# Remodelling an antibody Fv against a bacterial Smr/MutS family protein

Target, a bacterial Smr/MutS family protein: MSKGHLQIDARIDLHGRRVADAHQAVHDFLKRAHGEGACVVLIVTGKGGARPGTGSAFSDGEIGILRRQAPLWLADPRLRHVVAAFGEASPTHGGAGALYVRLRRR

Starting antibody Fv: VH: QVQLQQSGPELVKPGASVKISCKASGYTSTFIHMNWVKQRPGQGLEWIGRILLKNSYINYSEKFKGKATLTADKSSSTAYMHLSSLTSVDSAVYFCARDDPSNYGESGLAYWGQGTSVTVSS VL: DILLTQSPAILSVSPGERVSLSCRASQSVGEYLHWYQQRTNGSPRPLIKYASQLASGIPSRFSGSGSGTDFTLNINSVESEDIADYFCQQGRSPVVTFGAGTKLELK

In silico complex, binder last:
């Protein structure tokens, strides 16, 4: 299927980031990728709850927060001219732990 | 495995120009920045700029605007840097280097070419 | 531009010593601070990514720490092959900058 060959132009991995840092990183990433002509991008948040206490610098709660908060960040009115649509990634690209974001044309 | 192969050494006279190439192999991503970095003998690293191979979107360091011109040929996965009006301060090794594709815009320079020596001699 | 200040400029050591190299940023770069090793006549080699992640193929005697503005590269027990220049690089700003480097040499 053509969607199994979806071209991801750019990606950002929020794994291991504090929520406030991740929020700013997503905002900057989207504006830069949009300005450089990307069409579809991937935001990796992690799934939350998968392996609490694994020695990571972040906890299960933080991963869960990133996964729940990222859609709200994408709906930010300051990003209306950048974000056209977003949704859960395919299992190949991280499933519930990642989001496809379709960017508006420049 | 990503590899970056640069063109060979250049020995040129003041006032001349030179064009250095950097060919990427093992490249499969759609958005790859090729960065250029200058290193004078015994000195540190200076970032010149980067070019996005897919669409030739470019960022320059302010210091190198007017000195360096970046281009790319996406069909051959080759980036080029043209240096104009060469003087002795342009004598250096010039590296190409590629971003880590897993974190767009925030990654380090994961892959480096072998460097191209440019010597400007009167 | 974000200025990166490395210290010391030159560090003379004997094999087996533990060393620490400093990199300070003029404004916060979060964890987007990278370290490179460059041997004489060689290309820079990725050493530490994102302040603390060991790059592929790098021995475990190397480690990095820090976030924000203050960063450290540690070599737990220096070996002769570690004689090189070490550079930090910030990846937060669209304009890339490097520190001036620390030269590690044998006594």
């Amino acid at each position: 299927m053509s969607k199994g060959h979806l071209q991801i132009d750019a990606r950002i991995d929020l794994h291991g980031r504090r929520v406030a840092d991740a929020h700013q990183a997503v905002h900057d990433f989207l504006k830069r990728a949009h300005g450089e002509g990307a069409c579809v991008v991937l935001i990796v948040t992690g799934k939350g709850g998968a392996r609490p206490g694994t020695g990571s610098a972040f906890s299960d709660g933080e991963i869960g927060i990133l996964r729940r908060q990222a859609p709200l960040w994408l709906a930010d009115p300051r990003l209306r001219h950048v974000v056209a649509a977003f949704g859960e990634a395919s299992p190949t690209h991280g499933g519930a732990g990642a989001l496809y974001v379709r960017l508006r044309r420049r | 495995q990503v590899q970056l192969q640069q063109s060979g050494p250049e020995l040129v006279k003041p006032g001349a120009s030179v064009k250095i190439s950097c060919k990427a192999s093992g490249y499969t991503s759609t958005f790859i920045h090729m960065n250029w970095v200058k290193q004078r003998p015994g000195q540190g690293l200076e970032w010149i700029g980067r070019i996005l191979l897919k669409n030739s979107y470019i960022n320059y360091s302010e210091k190198f605007k007017g000195k360096a011109t970046l281009t790319a040929d996406k069909s051959s996965s080759t980036a080029y840097m043209h240096l104009s009006s060469l003087t002795s301060v342009d004598s250096a090794v010039y590296f190409c280097a590629r971003d880590d594709p897993s974190n767009y815009g925030e990654s380090g320079l994961a892959y480096w070419g072998q460097g191209t020596s440019v010597t400007v001699s009167s | 531009d974000i200025l990166l200040t490395q210290s010391p400029a030159i560090l003379s050591v004997s094999p087996g010593e533990r060393v620490s190299l400093s990199c300070r940023a003029s404004q916060s770069v979060g964890e987007y601070l990278h370290w490179y090793q460059q041997r004489t006549n060689g290309s820079p080699r990725p050493l530490i990514k994102y302040a603390s992640q060991l790059a592929s193929g790098i021995p475990s005697r190397f480690s990095g720490s820090g976030s924000g503005t203050d960063f450290t590269l540690n070599i737990n027990s220096v070996e002769s092959e570690d004689i090189a220049d070490y550079f930090c690089q910030q990846g937060r700003s669209p304009v890339v900058t490097f520190g001036a480097g620390t030269k590690l040499e044998l006594k």

The site combined a helical face, including Asp28, Phe29, Arg32 and Glu36, with a strand running from Ala10 to Asp13 and loops bearing Asp9 and Arg17. Antibody residues carry H: (heavy) or L: (light) and are numbered sequentially along each chain; unprefixed residues belong to the target. Nothing here was made or tested, and all structures and binding effects are predictions.

## Round 1

H:p.Thr30Asn left the predicted interface about as good as the starting one. In CDR-H1, threonine had only grazed Ile8 and Asp9, and asparagine made no lasting contact, so little seemed at stake. The starting design stayed.

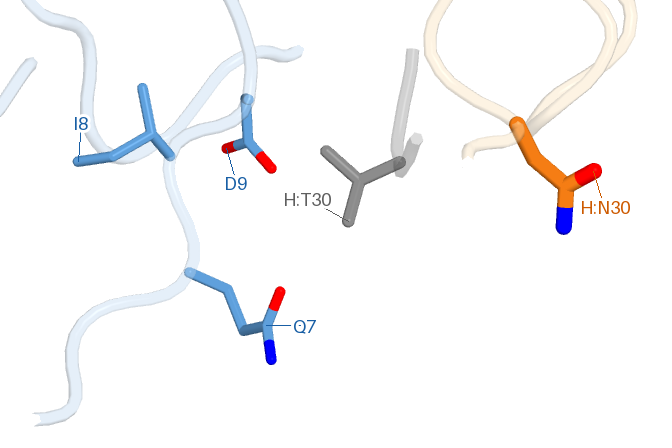
H:p.Thr30Asn near Gln7, Ile8 and Asp9, with the old side chain gray, the new one orange and target residues blue. The close-ups each come from a single predicted structure, whose polar contacts are dashed; the description keeps to bonds found in a majority of the models.

## Round 2

H:p.His33Phe/p.Pro101Asn/p.Ser102Glu/p.Gly108Leu appeared to hurt predicted binding badly and was dropped. H:His33 in CDR-H1 had hydrogen-bonded to Glu36, which phenylalanine's side chain cannot do, while the replaced CDR-H3 residues had made little or no contact. No reliable pose emerged, and no single replacement could be blamed.

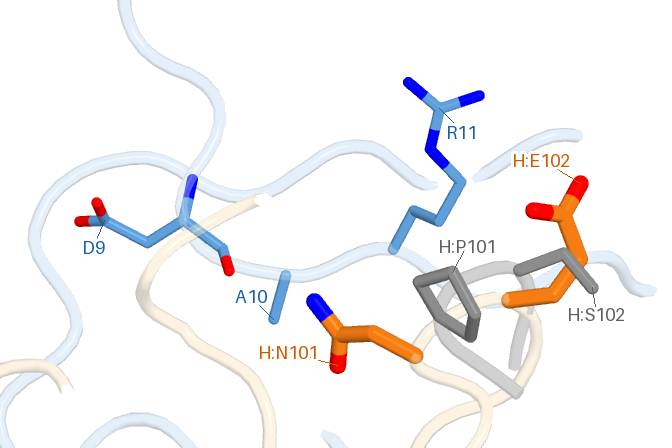
H:p.Ser102Glu/p.Pro101Asn overlaid on the earlier pose, beside Asp9, Ala10 and Arg11.

## Round 3

With H:p.Asn55Pro introduced, predicted affinity fell sharply, and the replacement was discarded. This CDR-H2 asparagine had hydrogen-bonded to the backbone of Glu36. Proline cannot donate such a bond and restricts loop shape, though the variant's pose was too uncertain to confirm either explanation.

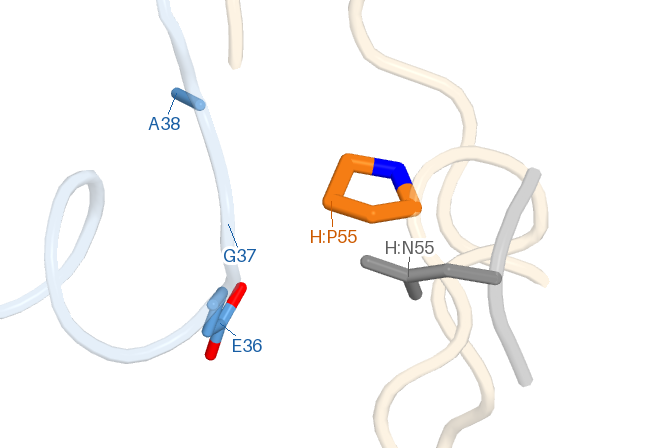
H:p.Asn55Pro overlaid on the earlier pose, beside Glu36, Gly37 and Ala38.

## Round 4

H:p.Ser102Glu made modelled binding essentially no different and was not kept. The CDR-H3 serine had brushed the target strand. Glutamate formed a salt bridge with Arg11 and a backbone hydrogen bond with Asp13, but also approached Asp13's negative charge. Repulsion may have offset these gains and the new hydrogen bonds elsewhere.

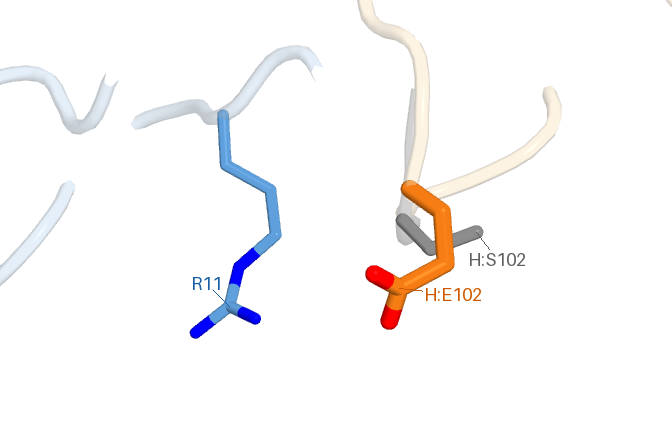
H:p.Ser102Glu beside Arg11.

## Round 5

After H:p.Ser102Arg, the binder was expected to match the best design so far, which remained the start. Arginine made the same backbone bond with Asp13 but no salt bridge. With neither charge helping, this position seemed to offer little electrostatic reward.

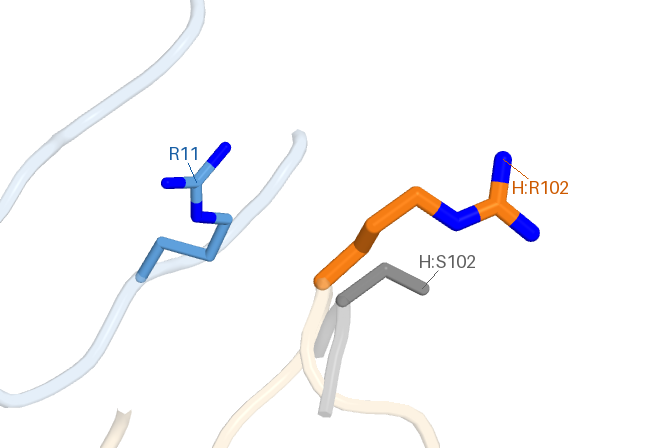
H:p.Ser102Arg beside Arg11.

## Round 6

H:p.Glu106Gln gave a better predicted interface than the best design so far and was carried forward. This CDR-H3 position traded a salt bridge with Arg17 for a hydrogen bond to the backbone of Ala25. L:Glu31 took over pairing with Arg17 and L:Tyr32 bonded to Asp28, although H:Lys54 lost its salt bridge with Asp9.

Unlike glutamate, glutamine can donate a side-chain hydrogen bond, and its neutrality may have suited a spot near acidic Asp28.

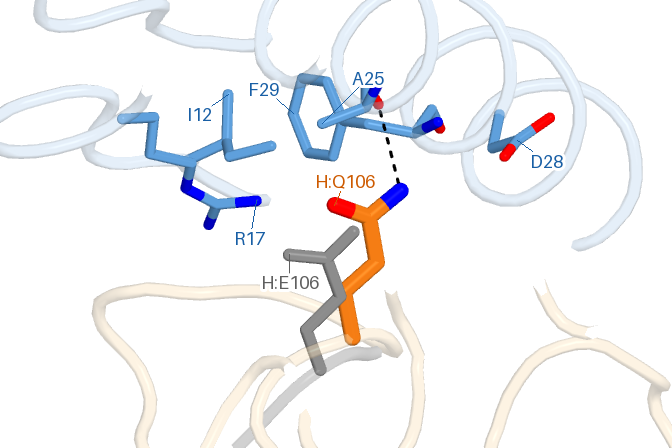
H:p.Glu106Gln among Ile12, Arg17, Ala25, Asp28 and Phe29.

## Round 7

H:p.Ser102Val/p.Asn103Thr/p.Tyr104Val/p.Gly105Leu appeared to weaken predicted binding and was set aside. H:Tyr104 had nestled against Ala10, Phe29, Arg32 and Ala33 while hydrogen-bonding to Glu36; valine merely skimmed Arg11. H:Leu105 took over part of that packing, H:Val102 leaned on Ala10 and Arg11, and H:Thr103 bonded to Arg11's backbone in place of asparagine's bonds to Asp13 and Arg17.

Leucine perhaps substituted poorly for a ring with a polar tip, but the replacements could not be judged separately.

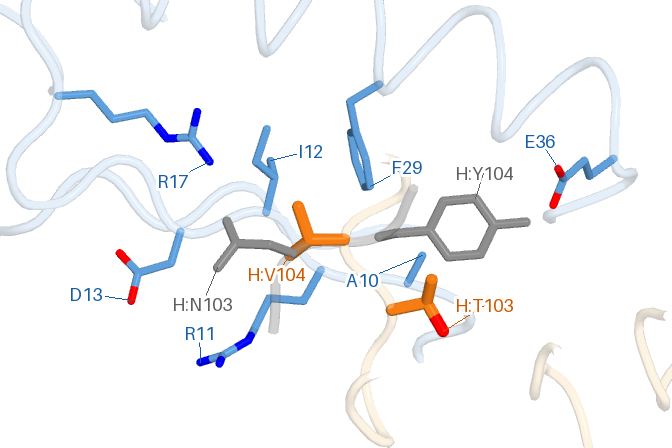
H:p.Tyr104Val/p.Asn103Thr with Ala10 through Asp13, Arg17, Phe29 and Glu36.

## Round 8

With H:p.Phe31Ala/p.Arg50Gly/p.Asn55Tyr/p.Ser102Pro introduced, computed affinity dropped steeply, and the set was rejected. H:Phe31 had covered Asp9, Gly37 and Ala38, H:Asn55 and H:Ser102 had bonded to the target's backbone, and H:Arg50 had sat near like-charged Arg32. Lost packing and hydrogen bonds may have outweighed any relief of repulsion, but there was no dependable pose to inspect.

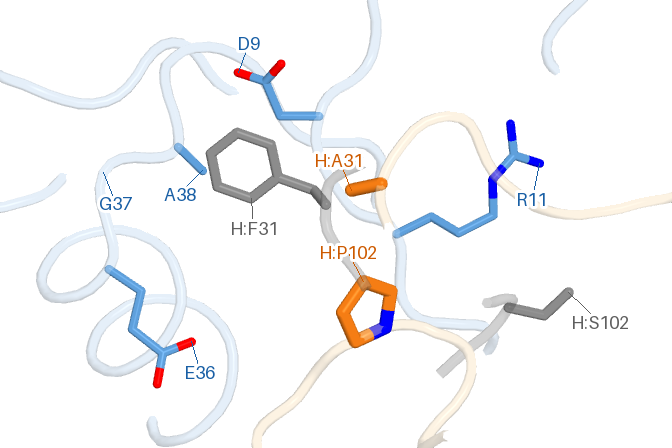
H:p.Phe31Ala/p.Ser102Pro overlaid on the earlier pose, with Asp9, Arg11, Glu36, Gly37 and Ala38.

## Round 9

H:p.Leu52His made predicted binding much weaker and was not retained. The CDR-H2 leucine had lightly touched Glu36, whereas histidine lightly touched Asp9. L:Arg92 gained a backbone bond to Arg32, but H:His33 lost its bond to Glu36. The polar ring may have disturbed the arrangement around Glu36, showing how a residue with little direct contact can still matter.

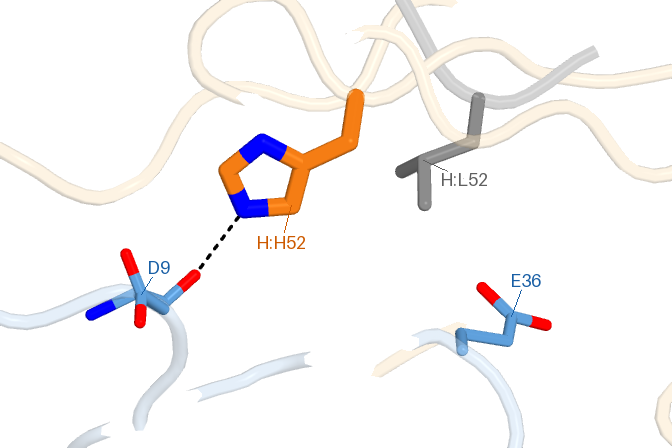
H:p.Leu52His with Asp9 and Glu36.

## Round 10

After H:p.Ser102Phe, the binder was expected to lose affinity relative to the best design so far, so serine stayed. Phenylalanine kept the backbone bond with Asp13 and lay against Arg11, while H:Lys54 regained its salt bridge with Asp9. These contacts did not explain the loss.

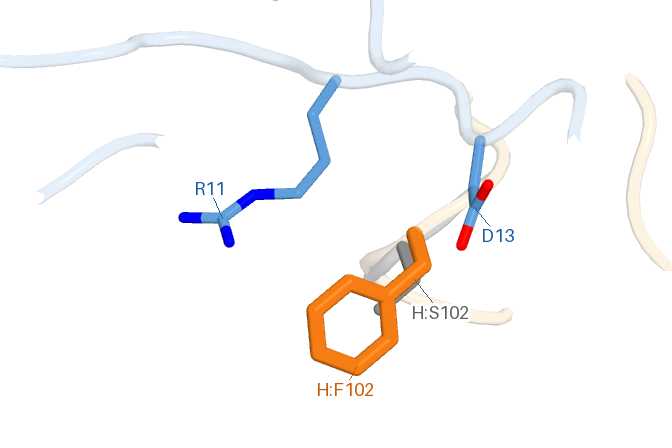
H:p.Ser102Phe with Arg11 and Asp13.

## Round 11

H:p.Tyr57Asp gave a far poorer predicted interface than the best design so far and was abandoned. The CDR-H2 tyrosine had rested against Glu36; aspartate scarcely reached Glu36 or Arg106. H:Phe31 gained packing, but H:Gln106 lost its bond to Ala25. Removing the ring and placing a negative charge near Glu36 plausibly both contributed.

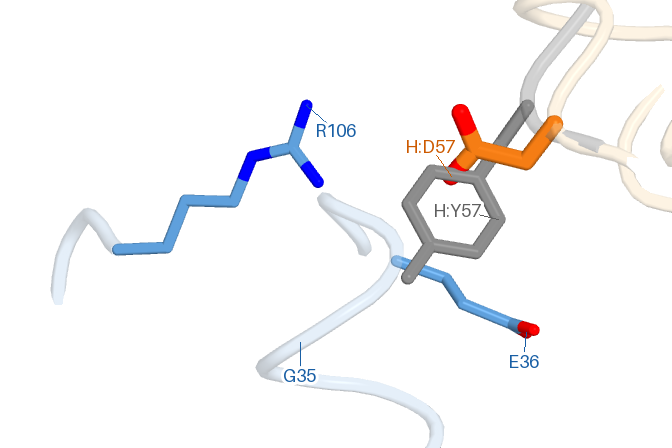
H:p.Tyr57Asp with Gly35, Glu36 and Arg106.

## Round 12

H:p.Ser107Tyr appeared to help predicted binding and joined H:Gln106 in the best design so far. The CDR-H3 serine had made no persistent contact, whereas tyrosine packed against Arg32, as H:Tyr104 ceased to. Aromatic rings pair well with arginine's flat, charged group, which may explain the gain. Other contacts shifted too: H:Phe31 gained a backbone bond with Asp9, and H:Asn103 lost its bond to Arg17.

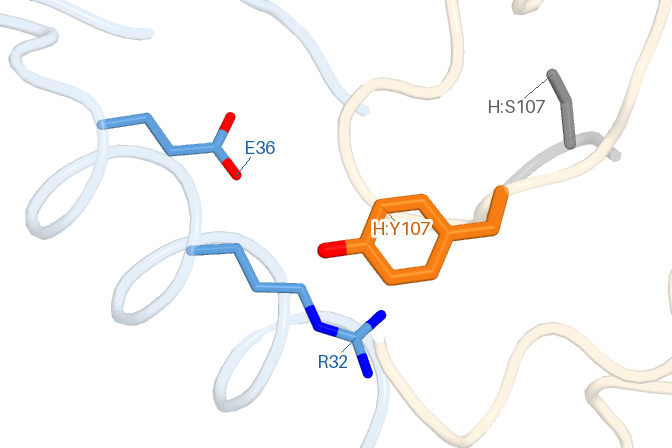
H:p.Ser107Tyr with Arg32 and Glu36, the old binder overlaid on the new pose.

## Round 13

With H:p.Ser102Asn/L:p.Gly30Tyr/L:p.Glu31Ser/L:p.Gly91Trp introduced, predicted affinity rose, and all were carried forward. H:Asn102 kept the backbone bond with Asp13 and added a hydrogen bond to Arg11. In CDR-L1, L:Tyr30 reached Gln24, where glycine had offered nothing, and L:Ser31 gave up both a salt bridge with Arg17 and a close approach to like-charged Asp21. In CDR-L3, L:Trp91 turned a glancing contact with Arg32 into packing and a backbone bond.

Around Glu36, H:Arg50 gained a salt bridge and H:Leu52 gained packing, while H:Asn103, H:Tyr104 and H:Gly105 lost backbone-mediated bonds. Broader aromatic coverage may have helped, but credit belonged to the set.

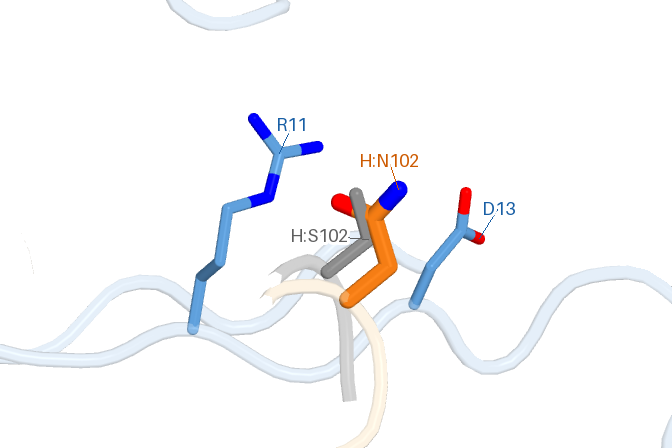
H:p.Ser102Asn with Arg11 and Asp13.

## Round 14

H:p.Phe31Arg/H:p.Tyr104Trp/H:p.Gln106Met/L:p.Tyr50Asn made modelled binding far weaker and was discarded. It replaced the ring over Gly37 and Ala38, the hydroxyl bonded to Glu36, the amide linking Arg17 and Ala25, and a CDR-L2 tyrosine that packed against and bonded to Arg17. Any of these losses could have mattered, and the model found no trustworthy pose.

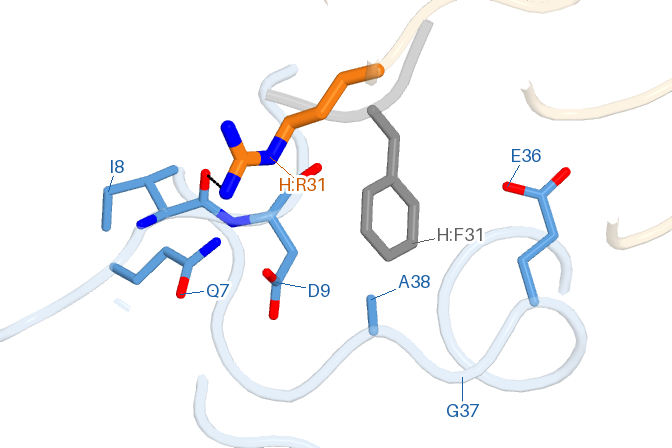
H:p.Phe31Arg with Gln7 through Asp9 and Glu36 through Ala38.

## Round 15

After H:p.Leu52His/H:p.Asn103Ser/L:p.Tyr50Val/L:p.Ser93Asp, the binder was expected to show a large loss in affinity against the best design so far, which stood. H:Leu52 had packed against Glu36 and L:Tyr50 had held Arg17, while H:Asn103 and L:Ser93 had only skirted the target. No convincing pose resulted. The histidine was a suspect, having fared badly alone in round 9.

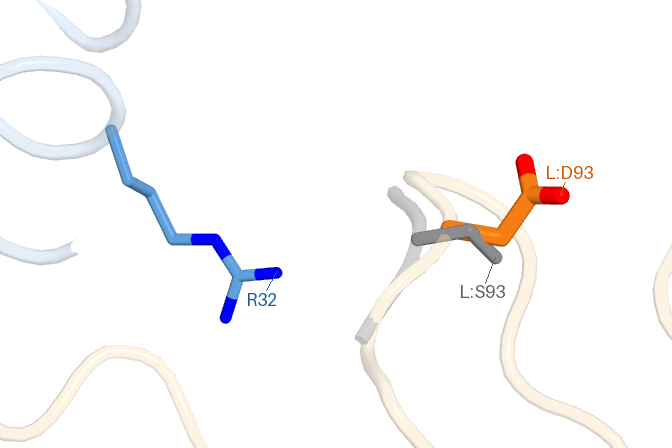
L:p.Ser93Asp overlaid on the earlier pose, beside Arg32.

## The resulting design

The best design overall came from round 13 and combined the replacements of rounds 6, 12 and 13. It had a confidently modelled interface and far better predicted binding than the start.

Final antibody Fv: VH: QVQLQQSGPELVKPGASVKISCKASGYTSTFIHMNWVKQRPGQGLEWIGRILLKNSYINYSEKFKGKATLTADKSSSTAYMHLSSLTSVDSAVYFCARDDPNNYGQYGLAYWGQGTSVTVSS VL: DILLTQSPAILSVSPGERVSLSCRASQSVYSYLHWYQQRTNGSPRPLIKYASQLASGIPSRFSGSGSGTDFTLNINSVESEDIADYFCQQWRSPVVTFGAGTKLELK

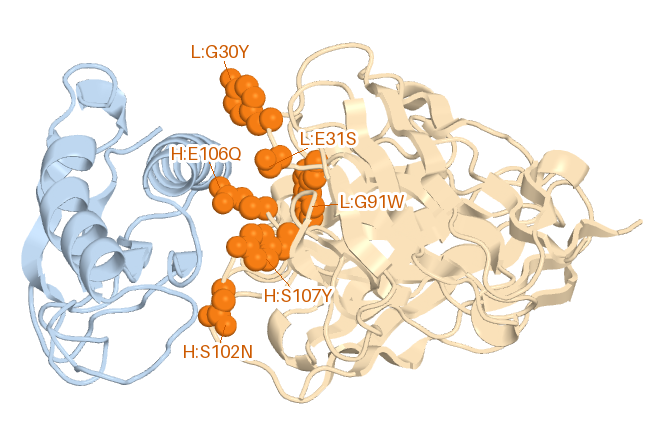
The final complex, with the target pale blue, the binder pale orange and side chains that differ from the start as orange spheres.

## What the predictions favored

The predictions favored a well-enclosed Glu36, with hydrogen bonds from H:His33, H:Asn55 and H:Tyr104, a salt bridge from H:Arg50, and packing from H:Leu52 and H:Tyr57. Proline at H:55, histidine at H:52 and aspartate at H:57 were each costly alone, making them the clearest replacements to avoid.

Elsewhere, the preferred design relied on aromatic side chains. H:Tyr104 lay against Ala10, Phe29, Arg32 and Ala33, H:Phe31 covered Asp9, Gly37 and Ala38, and L:Tyr30 and L:Tyr32 met Gln24 and Asp28. L:Trp91 packed against Arg32, while L:Tyr50 and H:Tyr107, which had shifted from Arg32, held Arg17. Most of these rings were never varied alone, so their individual worth remained uncertain.

In CDR-H3, the predictions favored neutral glutamine over glutamate at H:106, and a small polar residue bonded to Asp13's backbone at H:102, where charge brought no gain and phenylalanine did worse. Overall, they favored aromatic packing and neutral hydrogen bonding against the target's charged residues, and a salt bridge alone was no assurance of improvement.